# Mutating an antibody Fv against an archaeal PIN-domain protein

The target was a putative nucleic acid-binding protein from Archaea that contains a PIN domain.

Target sequence: MIVIDASAIAKYVLKEEHWEQVRDYLTAEPRSLDLALAEVSNAIWKHQVIYRKISSSEAKVLFKVLQKLGADVLILESFVGYLSGATEIAVKLGLDVVFIE

Starting Fv, numbered sequentially along each chain: VH: QVQLQQSGPELVKPGASVKMSCKASGYTYMFDIYGWVKQRTGQGLEWIGEIIPDIDEAYYNEKFKDKATLTADKSSNTAYMQLSSLTSEDSAVYFCARRWLFGPSSFYYWGQGTTVTVSS VL: DIELTQSPASLSASVGETVTITCRASGNIDNDLAWYQQKQGKSPQLLVYKASNLADGVPSRFSGSGSGTQYSLKINSLQPEDFGSYYCQHSRFLFGATFGGGTKLEIK

This is the structural model for those sequences.
Amino acid sequence: MIVIDASAIAKYVLKEEHWEQVRDYLTAEPRSLDLALAEVSNAIWKHQVIYRKISSSEAKVLFKVLQKLGADVLILESFVGYLSGATEIAVKLGLDVVFIE
Amino acid sequence: QVQLQQSGPELVKPGASVKMSCKASGYTYMFDIYGWVKQRTGQGLEWIGEIIPDIDEAYYNEKFKDKATLTADKSSNTAYMQLSSLTSEDSAVYFCARRWLFGPSSFYYWGQGTTVTVSS
Amino acid sequence: DIELTQSPASLSASVGETVTITCRASGNIDNDLAWYQQKQGKSPQLLVYKASNLADGVPSRFSGSGSGTQYSLKINSLQPEDFGSYYCQHSRFLFGATFGGGTKLEIK
């Protein structure tokens, strides 16, 4: 089981240094949080708007690539569902829990 | 191995349109790119545009954006190019070629070419 | 937009000679350069990618080199099958390609 975070996905999508290593992990049914897609989307936006390293047409392509990865490659787990599991543990142990929804 | 088979030669009149095909056989990668290249007799290679079937996006050389329309059918591994409002300047051999979006940026596989002849 | 200038436009050489073809980019292309061979009446075939990597099945007498804006294709000990046209090519980050004007290599 491989878990891949937003920084690794962004490295692949933006072809950052050593992005080929992430390509290898993408063949192993990688797991991530659905929140990671939002974080990578923000990285693409920054590269277009702030860093001006990619064009608007290139950013459009990369957003579609990210959507395709999320649909067909990544096994996405719900960020909200993860927090719910943490709440059940906290209640069972008598801990105080604060949720941000 | 990947092979690209292009449709046969076209003899067309000025002002008409033509649609040619490029069928890939063999294995495919996610985010394959079909590129299209023009070559007039005795002249060099000119990039027309590219299509990425997995995301249904096509991108054109500005010179050709009002001339060429790229489409693809992922289920049949076939890319298409339509040329409109043909003139004698459009008489050429048109190649399709394939590369990867997330791989070497070079065209590894080429079709045999489709010859278009525009005659009055 | 990157422009590629190939030289020479044509070149005559004998079997067994060593030749070098050059390609100059109008700006830094960071080794994102390919070389193709095209024989008369045929489609192009990839020789070199990423400036210096030989494509599968390409004889070792071919080699690519260069960096920044200056790139070269070297053909050692020319064989009869090496005569034809050669093109350099640069691709942008995701899409878009530019070809050099070509070099016609003819038998002397």
């Amino acid at each position: 089981m491989i878990v891949i975070d937003a920084s690794a996905i962004a490295k692949y999508v933006l072809k950052e240094e050593h992005w080929e290593q992430v390509r290898d992990y993408l063949t192993a049914e990688p797991r991530s949080l659905d929140l990671a897609l939002a974080e990578v989307s923000n990285a693409i936006w920054k590269h277009q708007v702030i860093y001006r390293k990619i064009s608007s047409s290139e950013a459009k392509v990369l957003f579609k690539v990210l959507q395709k990865l999320g649909a067909d490659v990544l096994i996405l787990e719900s960020f909200v569902g993860y927090l719910s599991g943490a709440t059940e543990i906290a209640v069972k142990l008598g801990l105080d829990v604060v949720f941000i929804e | 191995q990947v092979q690209l088979q292009q449709s046969g030669p076209e003899l067309v009149k000025p002002g008409a349109s033509v649609k040619m095909s490029c069928k890939a056989s063999g294995y495919t990668y996610m985010f394959d790119i079909y590129g299209w290249v023009k070559q007039r007799t005795g002249q060099g290679l000119e990039w027309i545009g590219e299509i990425i079937p997995d995301i249904d996006e096509a991108y054109y050389n500005e010179k050709f954006k009002d001339k060429a329309t790229l489409t693809a059918d992922k289920s049949s591994n076939t890319a298409y190019m339509q040329l409109s409002s043909l003139t004698s300047e459009d008489s050429a051999v048109y190649f399709c070629a394939r590369r990867w979006l997330f791989g070497p940026s070079s065209f590894y596989y080429w079709g045999q070419g489709t010859t278009v002849t525009v005659s009055s | 937009d990157i422009e590629l200038t190939q030289s020479p436009a044509s070149l005559s050489a004998s079997v067994g000679e060593t030749v070098t073809i050059t390609c100059r980019a109008s700006g830094n292309i960071d080794n994102d350069l390919a070389w193709y061979q095209q024989k008369q009446g045929k489609s192009p075939q990839l020789l070199v990618y990423k400036a210096s990597n030989l494509a599968d099945g390409v004889p070792s007498r071919f080699s690519g080199s260069g960096s920044g804006t200056q790139y070269s294709l070297k053909i050692n000990s020319l064989q009869p099958e090496d005569f034809g046209s050669y093109y350099c090519q640069h691709s942008r980050f995701l899409f878009g390609a530019t070809f050099g004007g070509g070099t016609k290599l003819e038998i002397k």

All structures and changes in binding described here were predicted, not measured.

Trial 1. Heavy-chain Tyr59Ser/light-chain Phe95Trp changed CDR-H2 and CDR-L3. Both original rings touched target Val61, and Phe95 also met Ser57 and Glu58. The pair came out ahead in the prediction and became the baseline. Trp95 kept the Val61 contact and hydrogen-bonded to target Ser57, while Ser59 made no lasting contact. The indole NH may have helped, but neither mutation was tested alone.

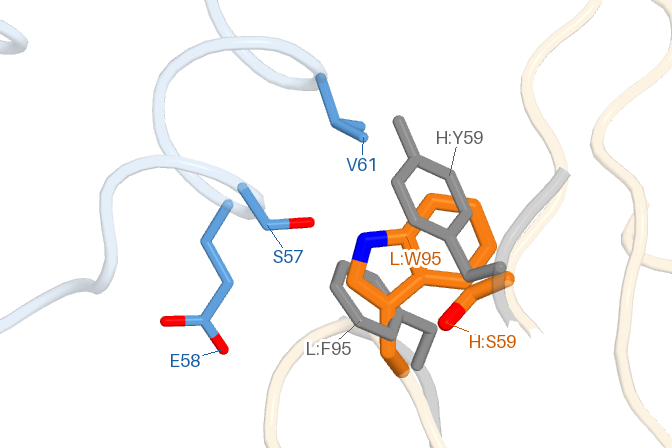
Light-chain Phe95Trp/heavy-chain Tyr59Ser near target Ser57, Glu58 and Val61, with old side chains gray, new ones orange and target residues blue. These views use one predicted model apiece and draw its polar contacts as dashes; only those that persist from model to model count as bonds in the text.

Trial 2. In heavy-chain Ile55His/Gly103Asn, the CDR-H2 isoleucine had rested on target Val61, Lys64 and Val65, and the CDR-H3 glycine had grazed Lys15, Trp19 and Arg23. The variant ranked far lower. It could not be placed reliably on the target, so no new contacts were available to explain the loss.

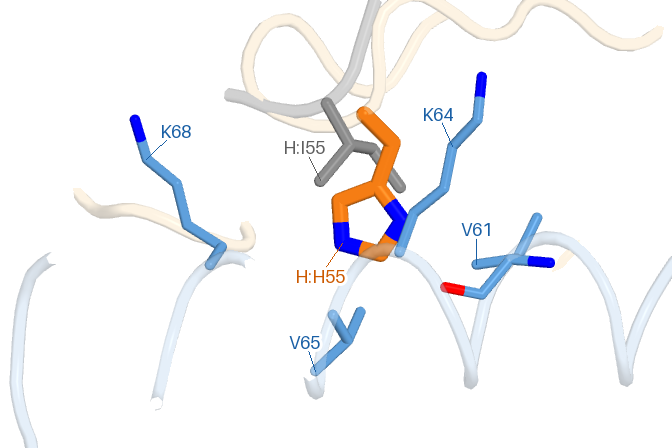
Heavy-chain Ile55His, overlaid on the baseline pose, near target Val61, Lys64, Val65 and Lys68.

Trial 3. Heavy-chain Gly103Tyr put a large ring where glycine had brushed target Lys15, Trp19 and Arg23. The calculation strongly disfavored it. Tyr103 lay against target Trp19 and Glu20, but heavy-chain Leu101 lost its backbone hydrogen bond to target Lys15, and CDR-H2 lost some packing. The loop may have depended on glycine's small size or backbone freedom.

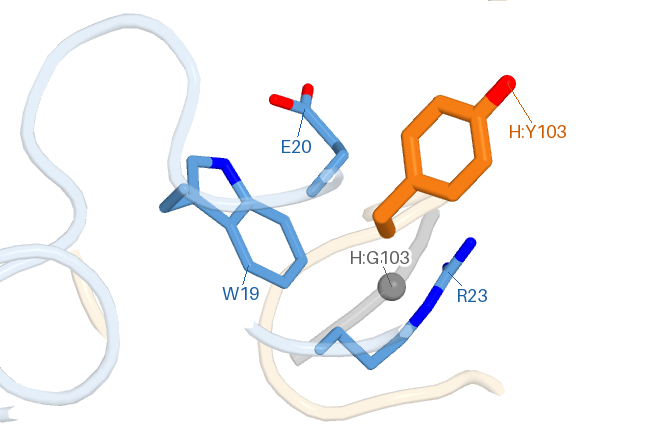
Heavy-chain Gly103Tyr beside target Trp19, Glu20 and Arg23.

Trial 4. Heavy-chain Glu57Gln neutralized a CDR-H2 residue that touched target Val61 and formed salt bridges with Lys60 and Lys64. The modelled interaction got weaker. Gln57 still met Val61 and hydrogen-bonded to Lys64, but both salt bridges were gone. Because the two side chains are similar in size, the missing charge was the likely cause.

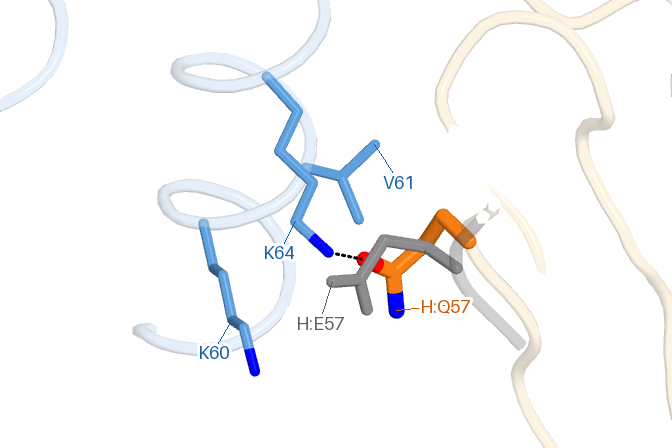
Heavy-chain Glu57Gln with target Lys60, Val61 and Lys64.

Trial 5. Heavy-chain Leu101Tyr enlarged a CDR-H3 residue whose backbone hydrogen-bonded to target Lys15. A large predicted loss followed. Tyr101 kept that bond, added one to the backbone of target Val13, and packed against Lys15 and Leu62. However, heavy-chain Ile55 lost contact with target Val65, and heavy-chain Phe102 with Lys15, suggesting that the ring gained its contacts at the expense of others.

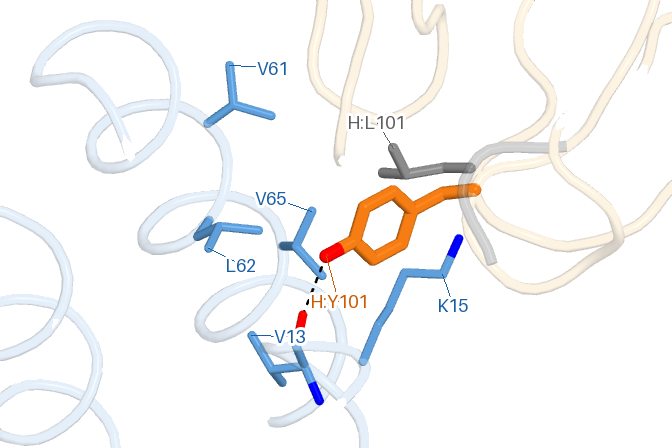
Heavy-chain Leu101Tyr among target Val13, Lys15 and Leu62.

Trial 6. Heavy-chain Phe102Trp expanded the CDR-H3 ring nestled among target Tyr12, Val13, Lys15, Trp19 and Val65, at a residue whose backbone hydrogen-bonded to Arg23. It came out far behind in the prediction. Trp102 hydrogen-bonded to Tyr12 and traded Val65 for target Leu62, but the loop's backbone bonds to Arg23 and Lys15 disappeared. The bulkier indole probably displaced the loop.

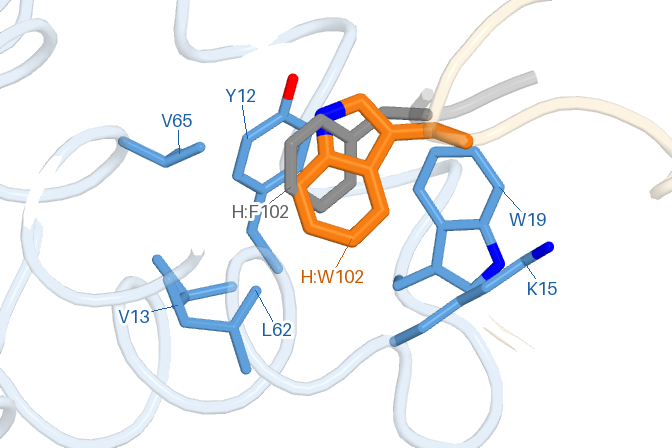
Heavy-chain Phe102Trp among target Tyr12, Trp19, Leu62 and Val65.

Trial 7. Heavy-chain Phe102Tyr added a hydroxyl to the same ring, amid target Tyr12, Val13, Lys15, Trp19 and Val65. This gave a predicted gain and joined the trial 1 mutations in the baseline. Tyr102 preserved all of phenylalanine's contacts and added a hydrogen bond to the Val13 backbone. The hydroxyl apparently found a partner without disturbing the fit.

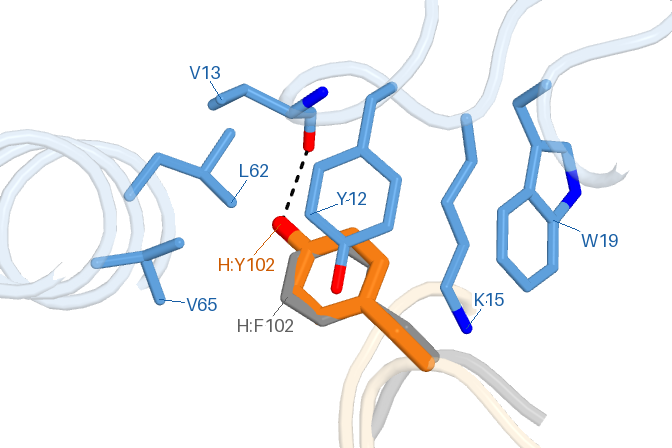
Heavy-chain Phe102Tyr with target Tyr12, Val13, Lys15 and Trp19.

Trial 8. Heavy-chain Tyr102Trp/light-chain Phe93Ile replaced that tyrosine, with its bond to target Val13, and a CDR-L3 ring touching target Lys15 and Ile54. The modelled interaction became much weaker. Trp102 hydrogen-bonded to target Tyr12 but packed only against it and Trp19, while Ile93 reached just Lys15. The result agreed with tryptophan's poor fit in trial 6, although Ile93 may have contributed.

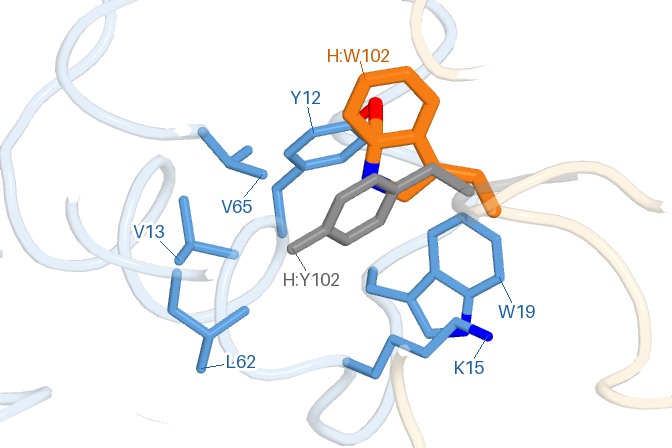
Heavy-chain Tyr102Trp near target Tyr12, Val13, Lys15 and Trp19.

Trial 9. Heavy-chain Phe31Val shortened a CDR-H1 side chain lying on target Val65, Lys68 and Leu69. The design ranked lower. Val31 had no stable contact, and neighboring heavy-chain Met30 lost its packing against target Val73. Valine, though hydrophobic, seemed too short to reach the helix.

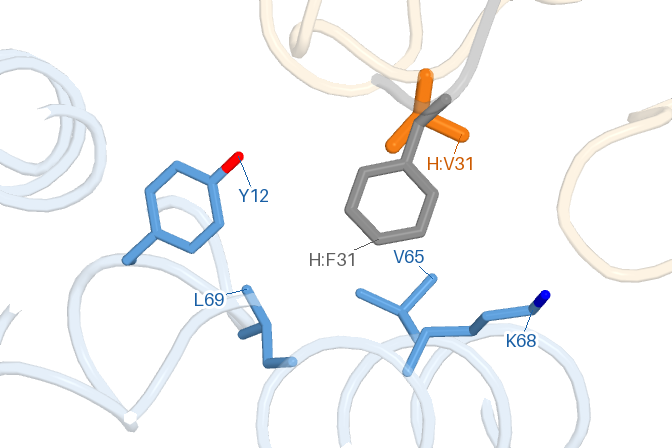
Heavy-chain Phe31Val facing target Val65, Lys68 and Leu69.

Trial 10. Heavy-chain Asp54Glu/Tyr102Phe lengthened a CDR-H2 residue that skimmed target Lys68 and removed the hydroxyl bonded to target Val13. The pair was strongly disfavored by the calculation. Glu54 formed a salt bridge with Lys68 but approached negatively charged target Asp72, while heavy-chain Lys74 came near Lys68. These repulsions and the lost Val13 bond may have outweighed the new bridge.

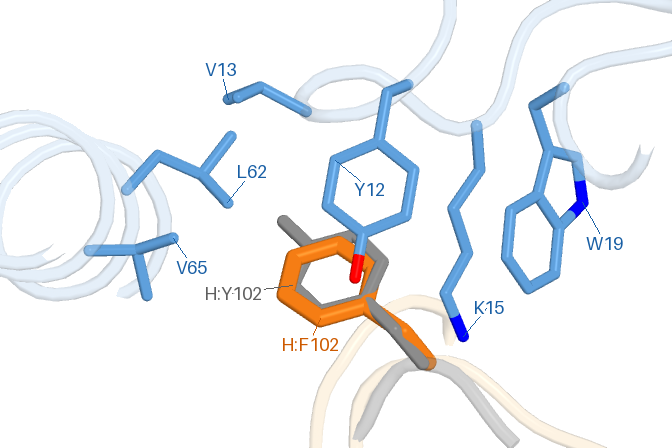
Heavy-chain Tyr102Phe beside target Tyr12, Val13, Lys15 and Trp19.

Trial 11. Heavy-chain Leu101Arg/light-chain Leu94Ile changed two leucines, the first bonded through its backbone to target Lys15 and the second, in CDR-L3, resting on target Glu58, Val61 and Leu62. The predicted loss was large. Both replacements kept those contacts, but Arg101 brought positive charge near Lys15, as heavy-chain Lys74 did near target Lys68. Repulsion was a plausible cause, though a cost from isoleucine's different branching could not be excluded.

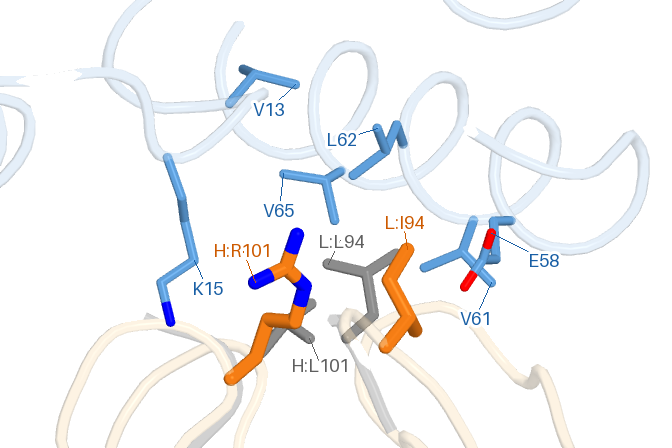
Heavy-chain Leu101Arg/light-chain Leu94Ile with target Lys15, Glu58, Val61 and Leu62.

Trial 12. Heavy-chain Phe31Gln/Tyr102Phe exchanged the ring on target Val65, Lys68 and Leu69 for a polar amide and removed the hydroxyl bonded to target Val13. This variant fell far behind in the prediction. Its placement was too uncertain to assign contacts, so lost hydrophobic packing and hydrogen bonding remained only a guess at the cause.

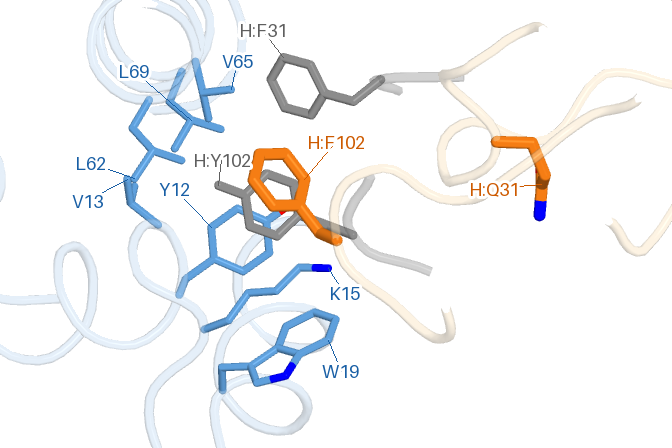
Heavy-chain Phe31Gln/Tyr102Phe, overlaid on the baseline pose, near target Val13, Trp19, Val65 and Leu69.

Trial 13. Heavy-chain Ile55Val/Gly103Ser trimmed the side chain on target Val61, Lys64 and Val65 and replaced the glycine at the edge of target Trp19 and Arg23. It ranked much lower. Val55 no longer reached Val61. The Ser103 backbone hydrogen-bonded to target Lys15, but heavy-chain Tyr102 lost its bond to Arg23. Thinner packing, a rearranged loop or both could have been responsible.

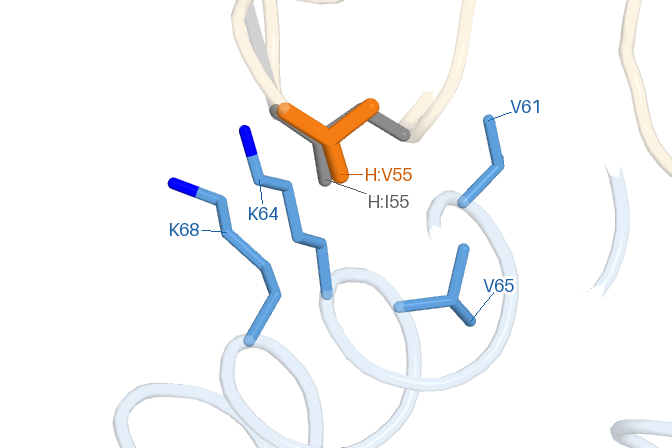
Heavy-chain Ile55Val alongside target Val61, Lys64 and Val65.

Trial 14. Heavy-chain Glu57Lys/light-chain Phe93Ser reversed the charge paired with target Lys60 and Lys64 and removed the ring on target Lys15 and Ile54. The calculation disfavored the combination. Lys57 retained only its contact with target Val61, and Ser93 made no persistent contact. Losing the salt bridges probably hurt, as in trial 4, but the two mutations' effects could not be separated.

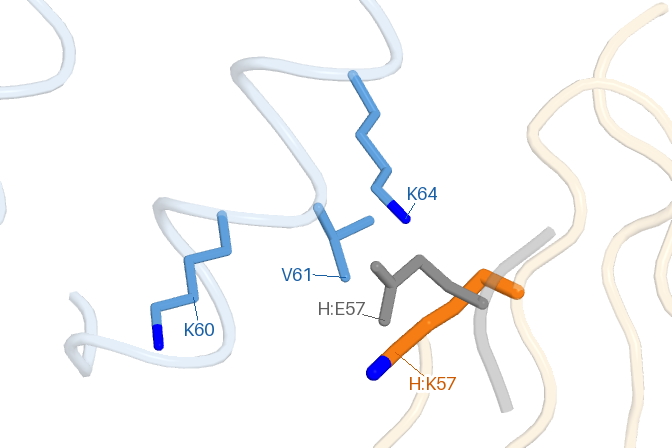
Heavy-chain Glu57Lys near target Lys60, Val61 and Lys64.

Trial 15. Heavy-chain Phe31Leu/Gly103Pro replaced the ring on target Val65, Lys68 and Leu69 and the glycine that lightly touched target Trp19 and Arg23. The modelled interaction weakened sharply. Leu31 kept only Val65, Pro103 leaned on Trp19, and heavy-chain Ile55 lost target Val61 and Val65. Leucine's shorter reach and proline's constrained backbone may both have mattered.

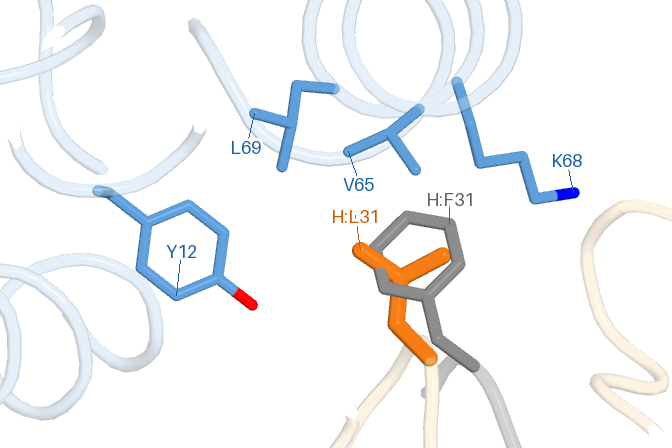
Heavy-chain Phe31Leu opposite target Val65, Lys68 and Leu69.

The best design came from trial 7 and carried heavy-chain Tyr59Ser/Phe102Tyr with light-chain Phe95Trp. It ranked far higher than the start, and its interface was predicted with moderate confidence.

Final sequence: VH: QVQLQQSGPELVKPGASVKMSCKASGYTYMFDIYGWVKQRTGQGLEWIGEIIPDIDEASYNEKFKDKATLTADKSSNTAYMQLSSLTSEDSAVYFCARRWLYGPSSFYYWGQGTTVTVSS VL: DIELTQSPASLSASVGETVTITCRASGNIDNDLAWYQQKQGKSPQLLVYKASNLADGVPSRFSGSGSGTQYSLKINSLQPEDFGSYYCQHSRFLWGATFGGGTKLEIK

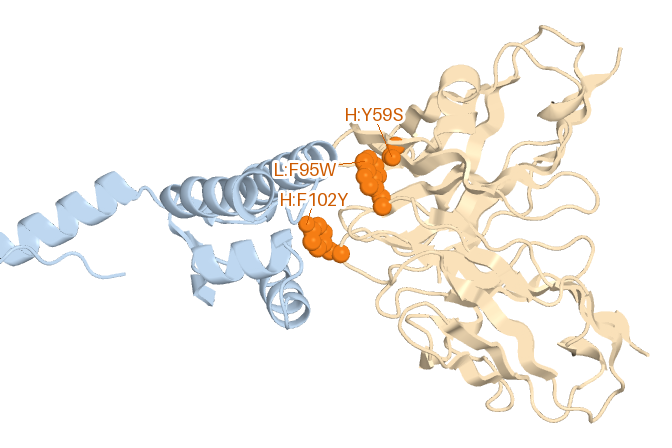
The final complex, with the target pale blue, the binder pale orange and the side chains that differ from the start as orange spheres.

The predictions favored hydrophobic packing along the target helix bearing Val61 and Val65. Heavy-chain Phe31 supplied an aromatic ring with enough reach, alongside aliphatic heavy-chain Ile55 and light-chain Leu94, while light-chain Phe93 covered target Lys15 and Ile54. The last three were changed only in pairs, so their individual requirements were less certain. Light-chain Trp95 was favored together with heavy-chain Ser59, although in the final model it only packed against Val61, without the hydrogen bond to target Ser57.

Elsewhere on the heavy chain, the calculation preferred a negative charge at 57 facing target Lys60 and Lys64, and tyrosine at 102 to combine packing with a bond to the target backbone, flanked by Leu101 and Gly103. It disfavored tryptophan at 102, tyrosine at 101 or 103, a short side chain at 31 and loss of the acid at 57, as well as combinations that brought like charges together. New contacts tended not to improve predicted binding when they cost existing packing or the backbone hydrogen bonds of CDR-H3.